A tryptophan sat in the middle of this binding site, on a helix it shared with a valine and an arginine. It belonged to our target, a winged helix-turn helix domain-containing protein from Burkholderiaceae.

Here is the target: MHRPNDDLPTVARRLTAGKKLLDGVAAAEVAKQMGMAKTTVERYRKLLEQGGLEALRNMSVGGRHSALALADLDWLAEALRASPRDYGFDADGWSNARMRELISRQFGISYSRVYVWQLATRLGVSYRLGRNAH

And here is the starting minibinder, 67 residues long: MTEREADEIFIEAKRAELRRMRRLIESKGFPPSLRREAERRWRRMLRDLENFVAQIEEEDREEEQRQ

Modelled complex:
């Protein structure tokens, strides 16, 4: 049996956000401080209320079945049209891997490589994705 | 089934889809007025798929090198 969540950096970010919420930081401020969508932090707060940090640690992050809201999709499409450097990547071009990392950081979701490619195609930004060049 | 095996099944299905689209575009029954645009779309879809495959192969090579 593997661990419940194979994406350790995403879990670490979730737990950090959860601890800020437990310390009384407002969800909107946590979202700002962590660079997360407000809807993501609100989802974390509900889980904390249901089962504490352990519920948040064991949370099933969305795979290929989780849908982003329309506003989140618009945000993502605009991000892909801008430079990865504007989003903290040390690179001039986007890639499948960088898009996955951006989605994980912003929305707390670990999509598959196939799903991210399909999503980029649907959003009209697949032309922005290339190899991991520096 | 491994994640790599699932990726390969998906990629092959998309390649088959593109081959079918190509045959339709080349068929005698395909509307001539639409052929140029359909060919441009087909080429774009093929390029996007091959670019995705190249990214997957690069990522897998980088992971193998770290091990």
């Amino acid at each position: 049996m593997h661990r419940p969540n194979d994406d350790l950096p995403t879990v670490a970010r979730r737990l950090t956000a959860g601890k800020k919420l437990l310390d009384g930081v407002a969800a909107a401020e946590v979202a700002k401080q962590m660079g997360m969508a407000k809807t993501t932090v609100e989802r974390y707060r509900k889980l904390l209320e249901q089962g504490g940090l352990e519920a948040l640690r064991n949370m099933s992050v969305g795979g290929r079945h989780s849908a982003l809201a329309l506003a989140d999709l618009d945000w993502l499409a605009e991000a892909l049209r801008a430079s990865p450097r504007d989003y903290g990547f040390d690179a001039d071009g986007w890639s499948n891997a960088r898009m996955r990392e951006l989605i994980s950081r912003q929305f707390g979701i670990s999509y598959s490589r196939v799903y991210v490619w399909q999503l980029a195609t649907r959003l009209g930004v697949s032309y922005r994705l290339g190899r991991n060049a520096h | 089934m491994t994640e790599r095996e699932a990726d390969e099944i998906f990629i092959e299905a998309k390649r088959a889809e593109l081959r079918r689209m190509r045959r339709l575009i080349e068929s005698k029954g395909f509307p001539p007025s639409l052929r140029r645009e359909a060919e441009r779309r087909w080429r774009r879809m093929l390029r996007d798929l091959e670019n995705f495959v190249a990214q997957i192969e690069e990522e897998d090579r980088e992971e193998e090198q770290r091990q």

That tryptophan was W117. The binder's first helix met it with F10 and K14, and the second with L49 and F52, while the binder's D7, E59 and D60 formed salt bridges with the target's R113. As we go, any residue numbered 95 or higher is the target's.

Every structure and effect I describe came from a structural model, so treat each as a plausible prediction that nobody has measured. Each step began from the best design so far, which I'll call the template.

## Step 1: F10E and E58Y

We began with F10, which lay against the target's V114, W117 and Q118, and E58, which touched R131 and N132. The F10E, E58Y variant was predicted to perform far worse than the template. The model could not place it with confidence. A charge on that largely nonpolar patch was probably costly, though either substitution could have contributed.

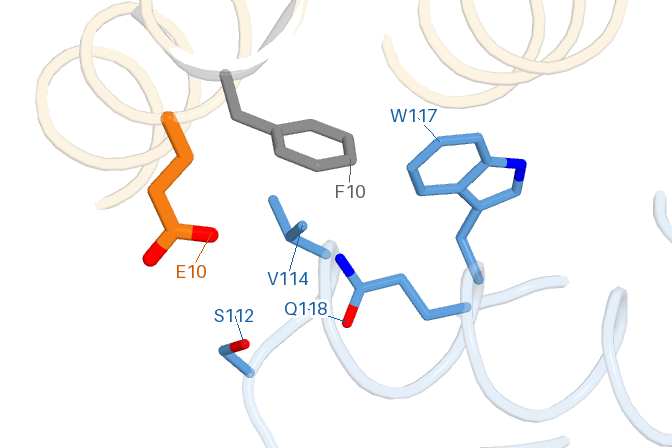
F10E, with the old side chain in gray, the new one in orange, and the target's S112, V114, W117 and Q118 in blue. The close-ups each come from a single predicted structure, whose polar contacts are dashed; only those that persist from model to model count as bonds in the text.

## Step 2: E26R and Q55E

Next came E26R and Q55E. E26 had no lasting target contact, while Q55 hydrogen-bonded to the backbone of N96 and leaned on L129 and G130. The predicted outcome for binding was an improvement, and this became the template.

E55 rested on S95, N96 and G130, bonding to the backbones of the last two. Elsewhere, E58 let go of N132, and R61 no longer sat near the like charge of R131. Since R26 made no steady contact, the likelier explanation was glutamate, a good acceptor for backbone NH groups.

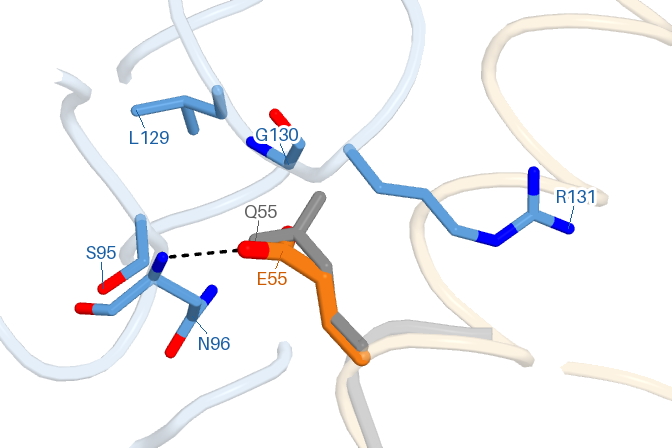
Q55E beside the target's S95, N96, L129 and G130.

## Step 3: K14E and E55R

Now consider two charge reversals: K14E, where lysine lay on W117, and E55R, where glutamate held the backbones of N96 and G130. This variant was modelled as a far weaker binder than the template. No reliable arrangement emerged. Arginine cannot accept hydrogen bonds as glutamate does, and W117 may also have missed lysine's long chain.

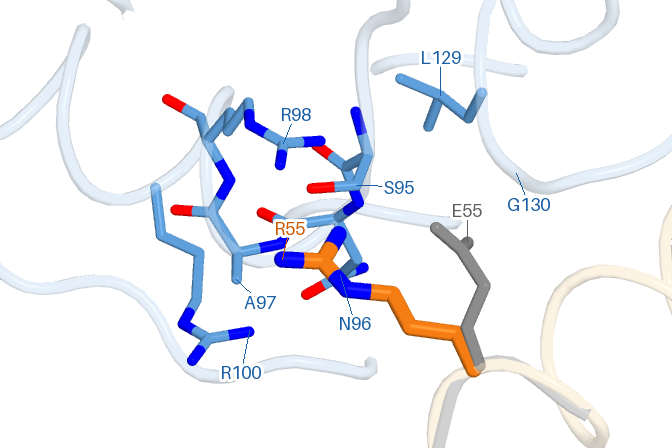
E55R, overlaid on the earlier design's pose, near the target's S95, N96, A97 and G130.

## Step 4: F10N and F52L

F10N and F52L replaced both phenylalanines. Each had touched V114 and W117, with F10 also reaching Q118 and F52 reaching R113. Against the target, the variant performed far worse than the template in the prediction. Its placement was uncertain, but two smaller side chains plausibly left too little surface to cover the tryptophan.

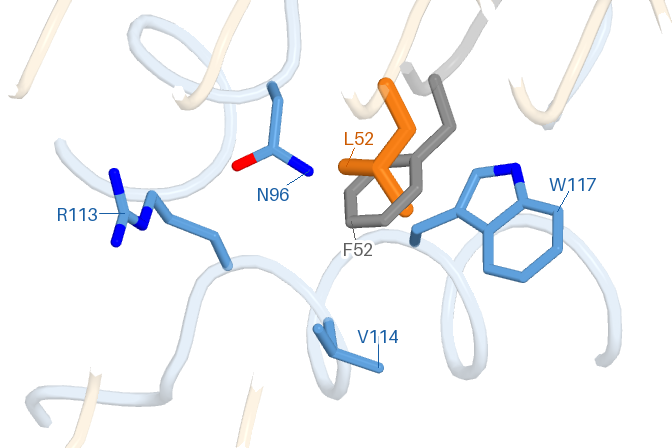
F52L among the target's N96, R113, V114 and W117.

## Step 5: K14E and F52W

Here K14E, at the lysine beside W117, was paired with F52W, at the ring contacting R113, V114 and W117. The computed result was a steep decline in binding. The model found no convincing fit. The larger ring may have been hard to accommodate, but its effect could not be separated from the charge reversal.

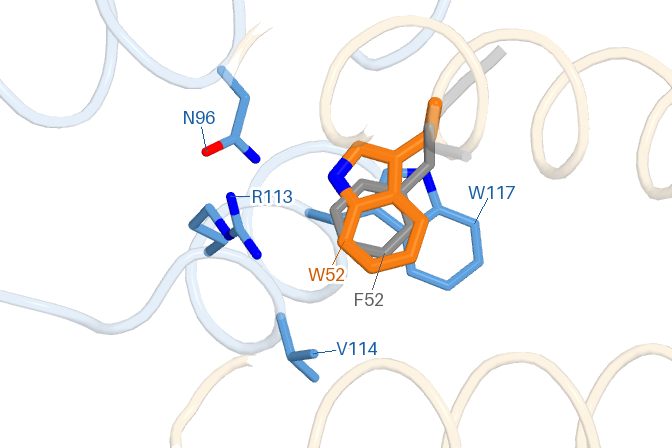
F52W, laid onto the earlier design's pose, with the target's N96, R113, V114 and W117.

## Step 6: I56A and E64D

On the second helix, I56A trimmed a side chain resting on R113, and E64D shortened one with no steady partner. The variant was expected to bind more weakly than the template.

A56 still touched R113 and added a hydrogen bond from its own backbone, while E55 gained a bond to the backbone of A97 and stopped packing against G130. Perhaps the new bonds could not replace isoleucine's nonpolar bulk along the arginine.

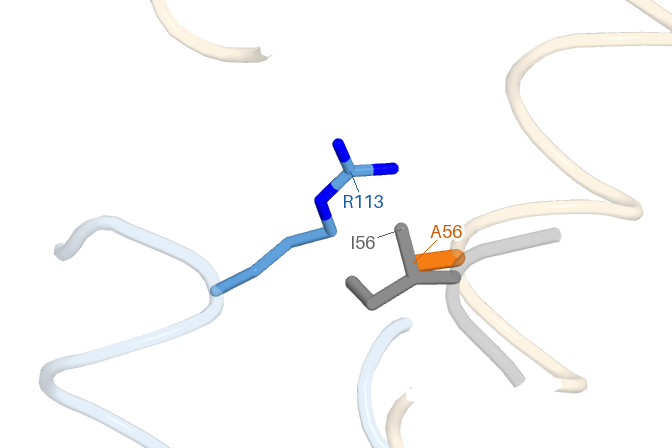
I56A next to the target's R113.

## Step 7: A6R and D48S

A6R altered a first-helix position with no regular contact, and D48S a second-helix aspartate that hydrogen-bonded to S126. The variant was predicted to perform better than the template, and both substitutions were carried forward.

S48 hydrogen-bonded to W117 through both its side chain and its backbone, while R6 found no steady partner. A small polar residue may have suited the tryptophan's ring NH, although serine was never tested alone.

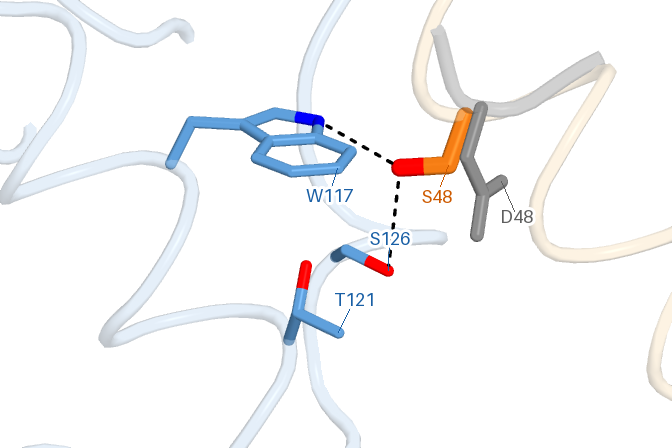
D48S with the target's W117, T121 and S126.

## Step 8: F10V and F52I

F10V and F52I put branched aliphatic side chains in place of the rings on V114 and W117. By now F52 also touched N96. The modelled outcome was a large drop in binding. There was no trustworthy pose to inspect, but greasiness alone seemed insufficient: size or flatness probably mattered at one position or both.

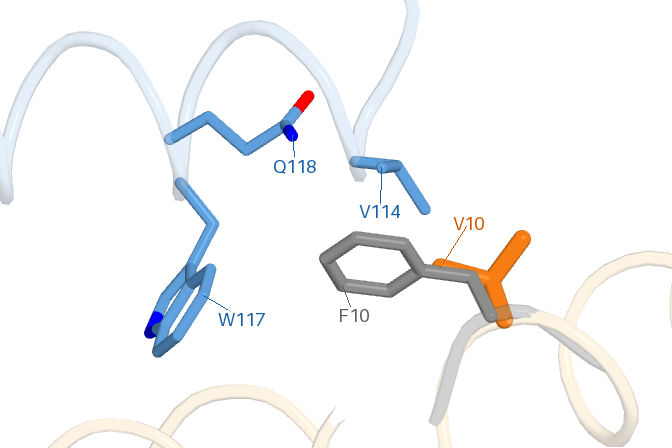
F10V, superimposed on the earlier design's pose, facing the target's V114, W117 and Q118.

## Step 9: F52W and E59D

F52W again enlarged the ring beside W117, this time with E59D, which shortened the glutamate bridging R100 and R113. The variant was a far weaker binder than the template, by the model's estimate.

The binder shifted. W52 lay on W117 and Q118, D59 only grazed R131, and the binder's E3 took over the salt bridges to R100 and R113. A bulkier ring, a shorter acid, or both may have disfavored the original fit.

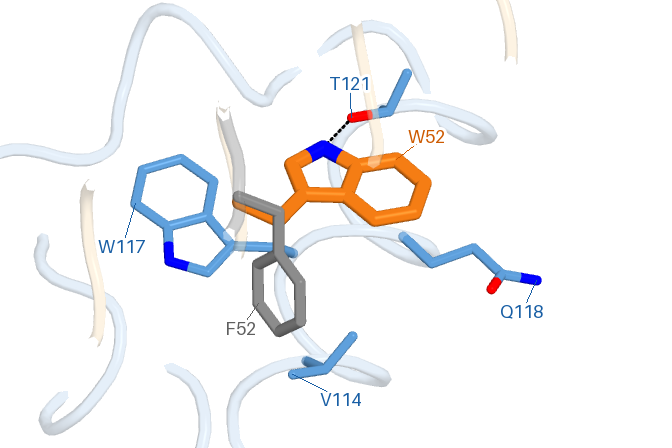
F52W, with the old binder laid onto the new pose, near the target's V114, W117, Q118 and T121.

## Step 10: N51D and E64D

N51 only brushed L129, and E64 had no stable contact. With N51D and E64D, the binder was computed to perform better than the template, and it took over that role.

D51 settled against G130, while D64 remained unengaged. Extra negative charge near the loop carrying R131 may have helped, though no new salt bridge appeared and the pair was not separated.

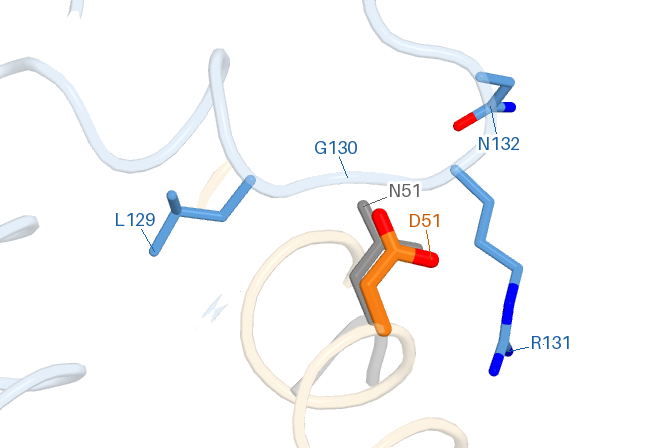
N51D along the target's L129, G130, R131 and N132.

## Step 11: F52R and A54Q

Then came F52R, at the ring nestled among N96, R113, V114 and W117, and A54Q, at an alanine just within reach of R131. Predicted binding fell sharply. The complex could not be modelled confidently. I suspect the arginine, which both removed the ring and brought positive charge toward R113.

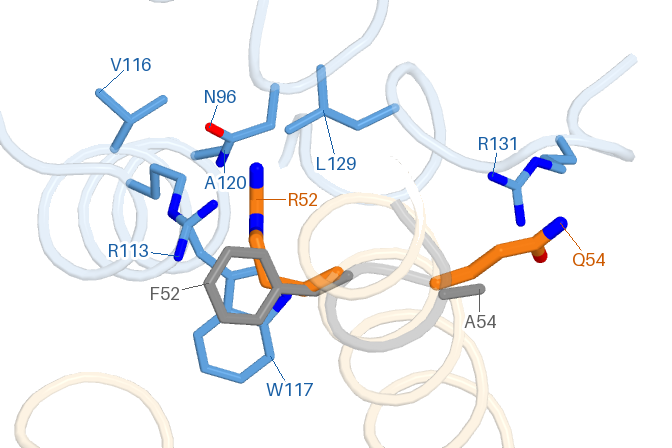
F52R and A54Q, overlaid on the earlier design's pose, with the target's N96, R113, W117 and R131.

## Step 12: S48L and E55L

S48L and E55L put leucine at two hydrogen-bonding positions, the first partnered with W117 and the second, by now, with the backbones of N96 and A97. The variant was predicted to be a much weaker binder than the template. No dependable pose came back. Leucine's side chain cannot hydrogen-bond, so polar groups on the target may have been left unsatisfied.

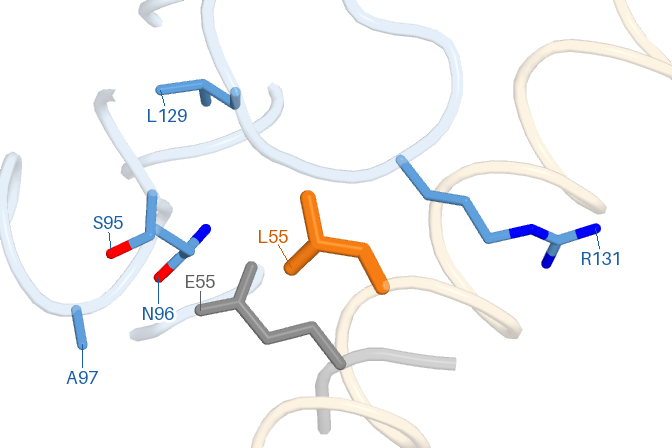
E55L beside the target's S95, N96 and A97.

## Step 13: F52N and E58D

F52N exchanged the ring touching N96, R113, V114 and W117 for a small amide, and E58D shortened an acid that skimmed R131. In the model, this variant performed far worse than the template.

N52 kept only W117. The binder's K14 and S48 lost that tryptophan, while V53 and I56 moved against it. D58 gained a salt bridge with R131, apparently too little to offset the disturbed center.

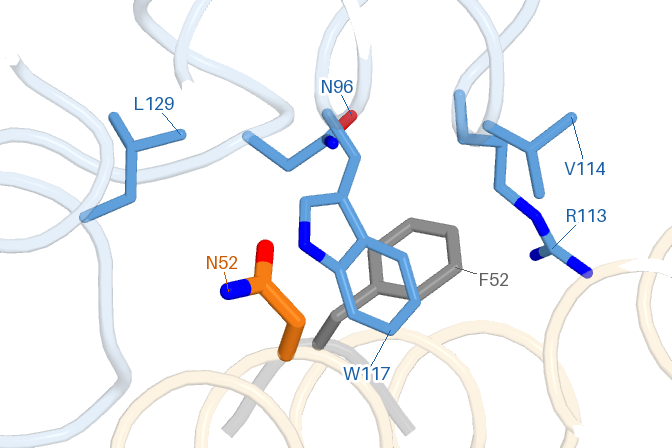
F52N among the target's N96, R113, V114 and W117.

## Step 14: R47I and E58S

R47I and E58S removed two charges from the second helix, where R47 had lightly touched N132, and E58 had done the same with R131. The predicted outcome was essentially no change in binding, so the template stayed. Neither new residue made steady contact, which suggested that those glancing interactions had been worth little.

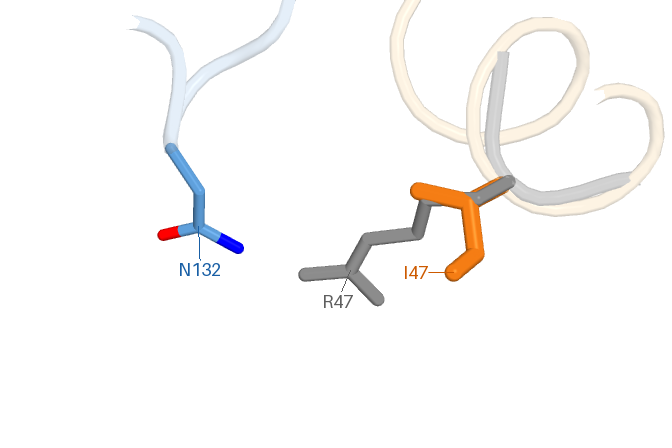
R47I near the target's N132.

## Step 15: R4K and F10M

On the first helix, R4K changed a residue at the fringe of R113, and F10M the ring covering V114, W117 and Q118. The variant was computed to be a far weaker binder than the template.

K4 stayed as marginal as R4 had been, but M10 reached only V114. That pointed to methionine, whose flexible chain probably could not match the ring's broad face.

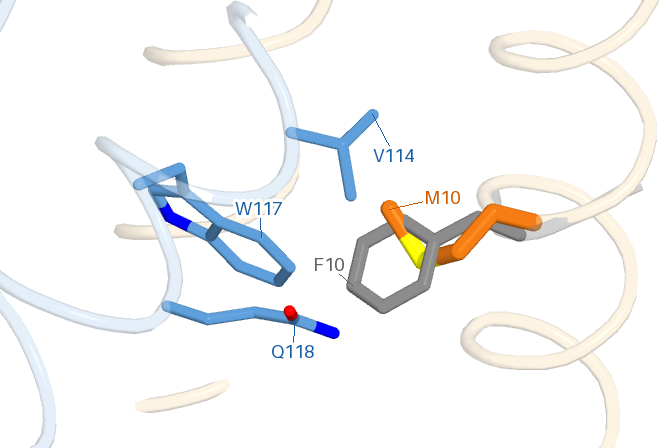
F10M facing the target's V114, W117 and Q118.

## Step 16: F52Y and E55A

F52Y added a hydroxyl to the ring beside W117, and E55A removed the carboxylate at the backbones of N96 and A97. Against the target, the variant was predicted to perform far worse than the template.

Y52 kept R113, V114 and W117 and bonded to the backbone of V114, while A55 had only faint contacts. D7 came off V114 and L49 off W117, though E3 gained R113 and A54 gained R131. Losing the glutamate's bonds was a plausible cause, but the hydroxyl may also have upset the packing.

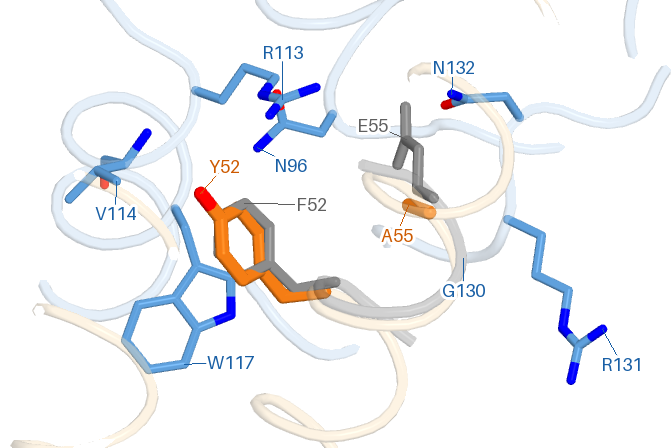
F52Y and E55A with the target's N96, R113, V114, W117 and R131.

## What the target asked for

The best design was the template from step 10, carrying A6R, E26R, D48S, N51D, Q55E and E64D. It was predicted to bind far better than the start, with a confidently modelled interface.

Here is its sequence: MTERERDEIFIEAKRAELRRMRRLIRSKGFPPSLRREAERRWRRMLRSLEDFVAEIEEEDREEDQRQ

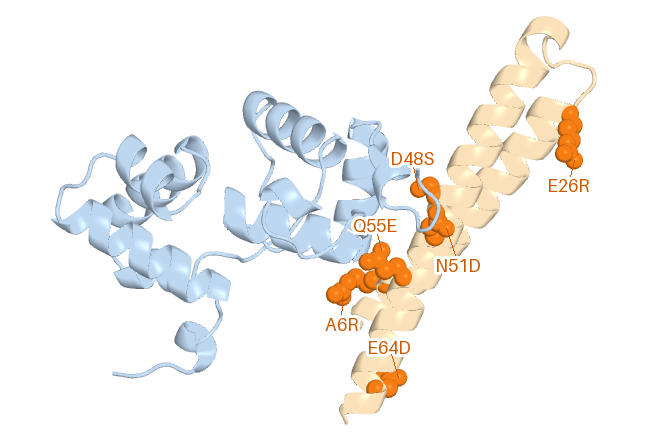
The whole final complex, with the target in pale blue, the binder in pale orange, and side chains that differ from the start as orange spheres.

So what should you take home? The predictions favored phenylalanines at binder positions 10 and 52, covering the target's V114 and W117, with K14 and L49 alongside. Every variant that replaced either ring fared far worse, whether the newcomer was charged, polar, aliphatic or, at 52, another aromatic, although each carried a second substitution.

Around that core, they favored designs with a small hydrogen-bonding serine at 48 for W117, aspartate at 51 against G130, and glutamate at 55 for the backbones of N96 and A97. The target's R113 was met by the bulk of I56 and the acids D7, E59 and D60, with E59 also reaching R100. Positions 47 and 58 looked more forgiving.

The predictions argued against designs that stripped the acid from 55, shortened 56 or 59, or reversed the charge at 14. The modelled gains came with the aromatic core intact and the polar contacts around it adjusted.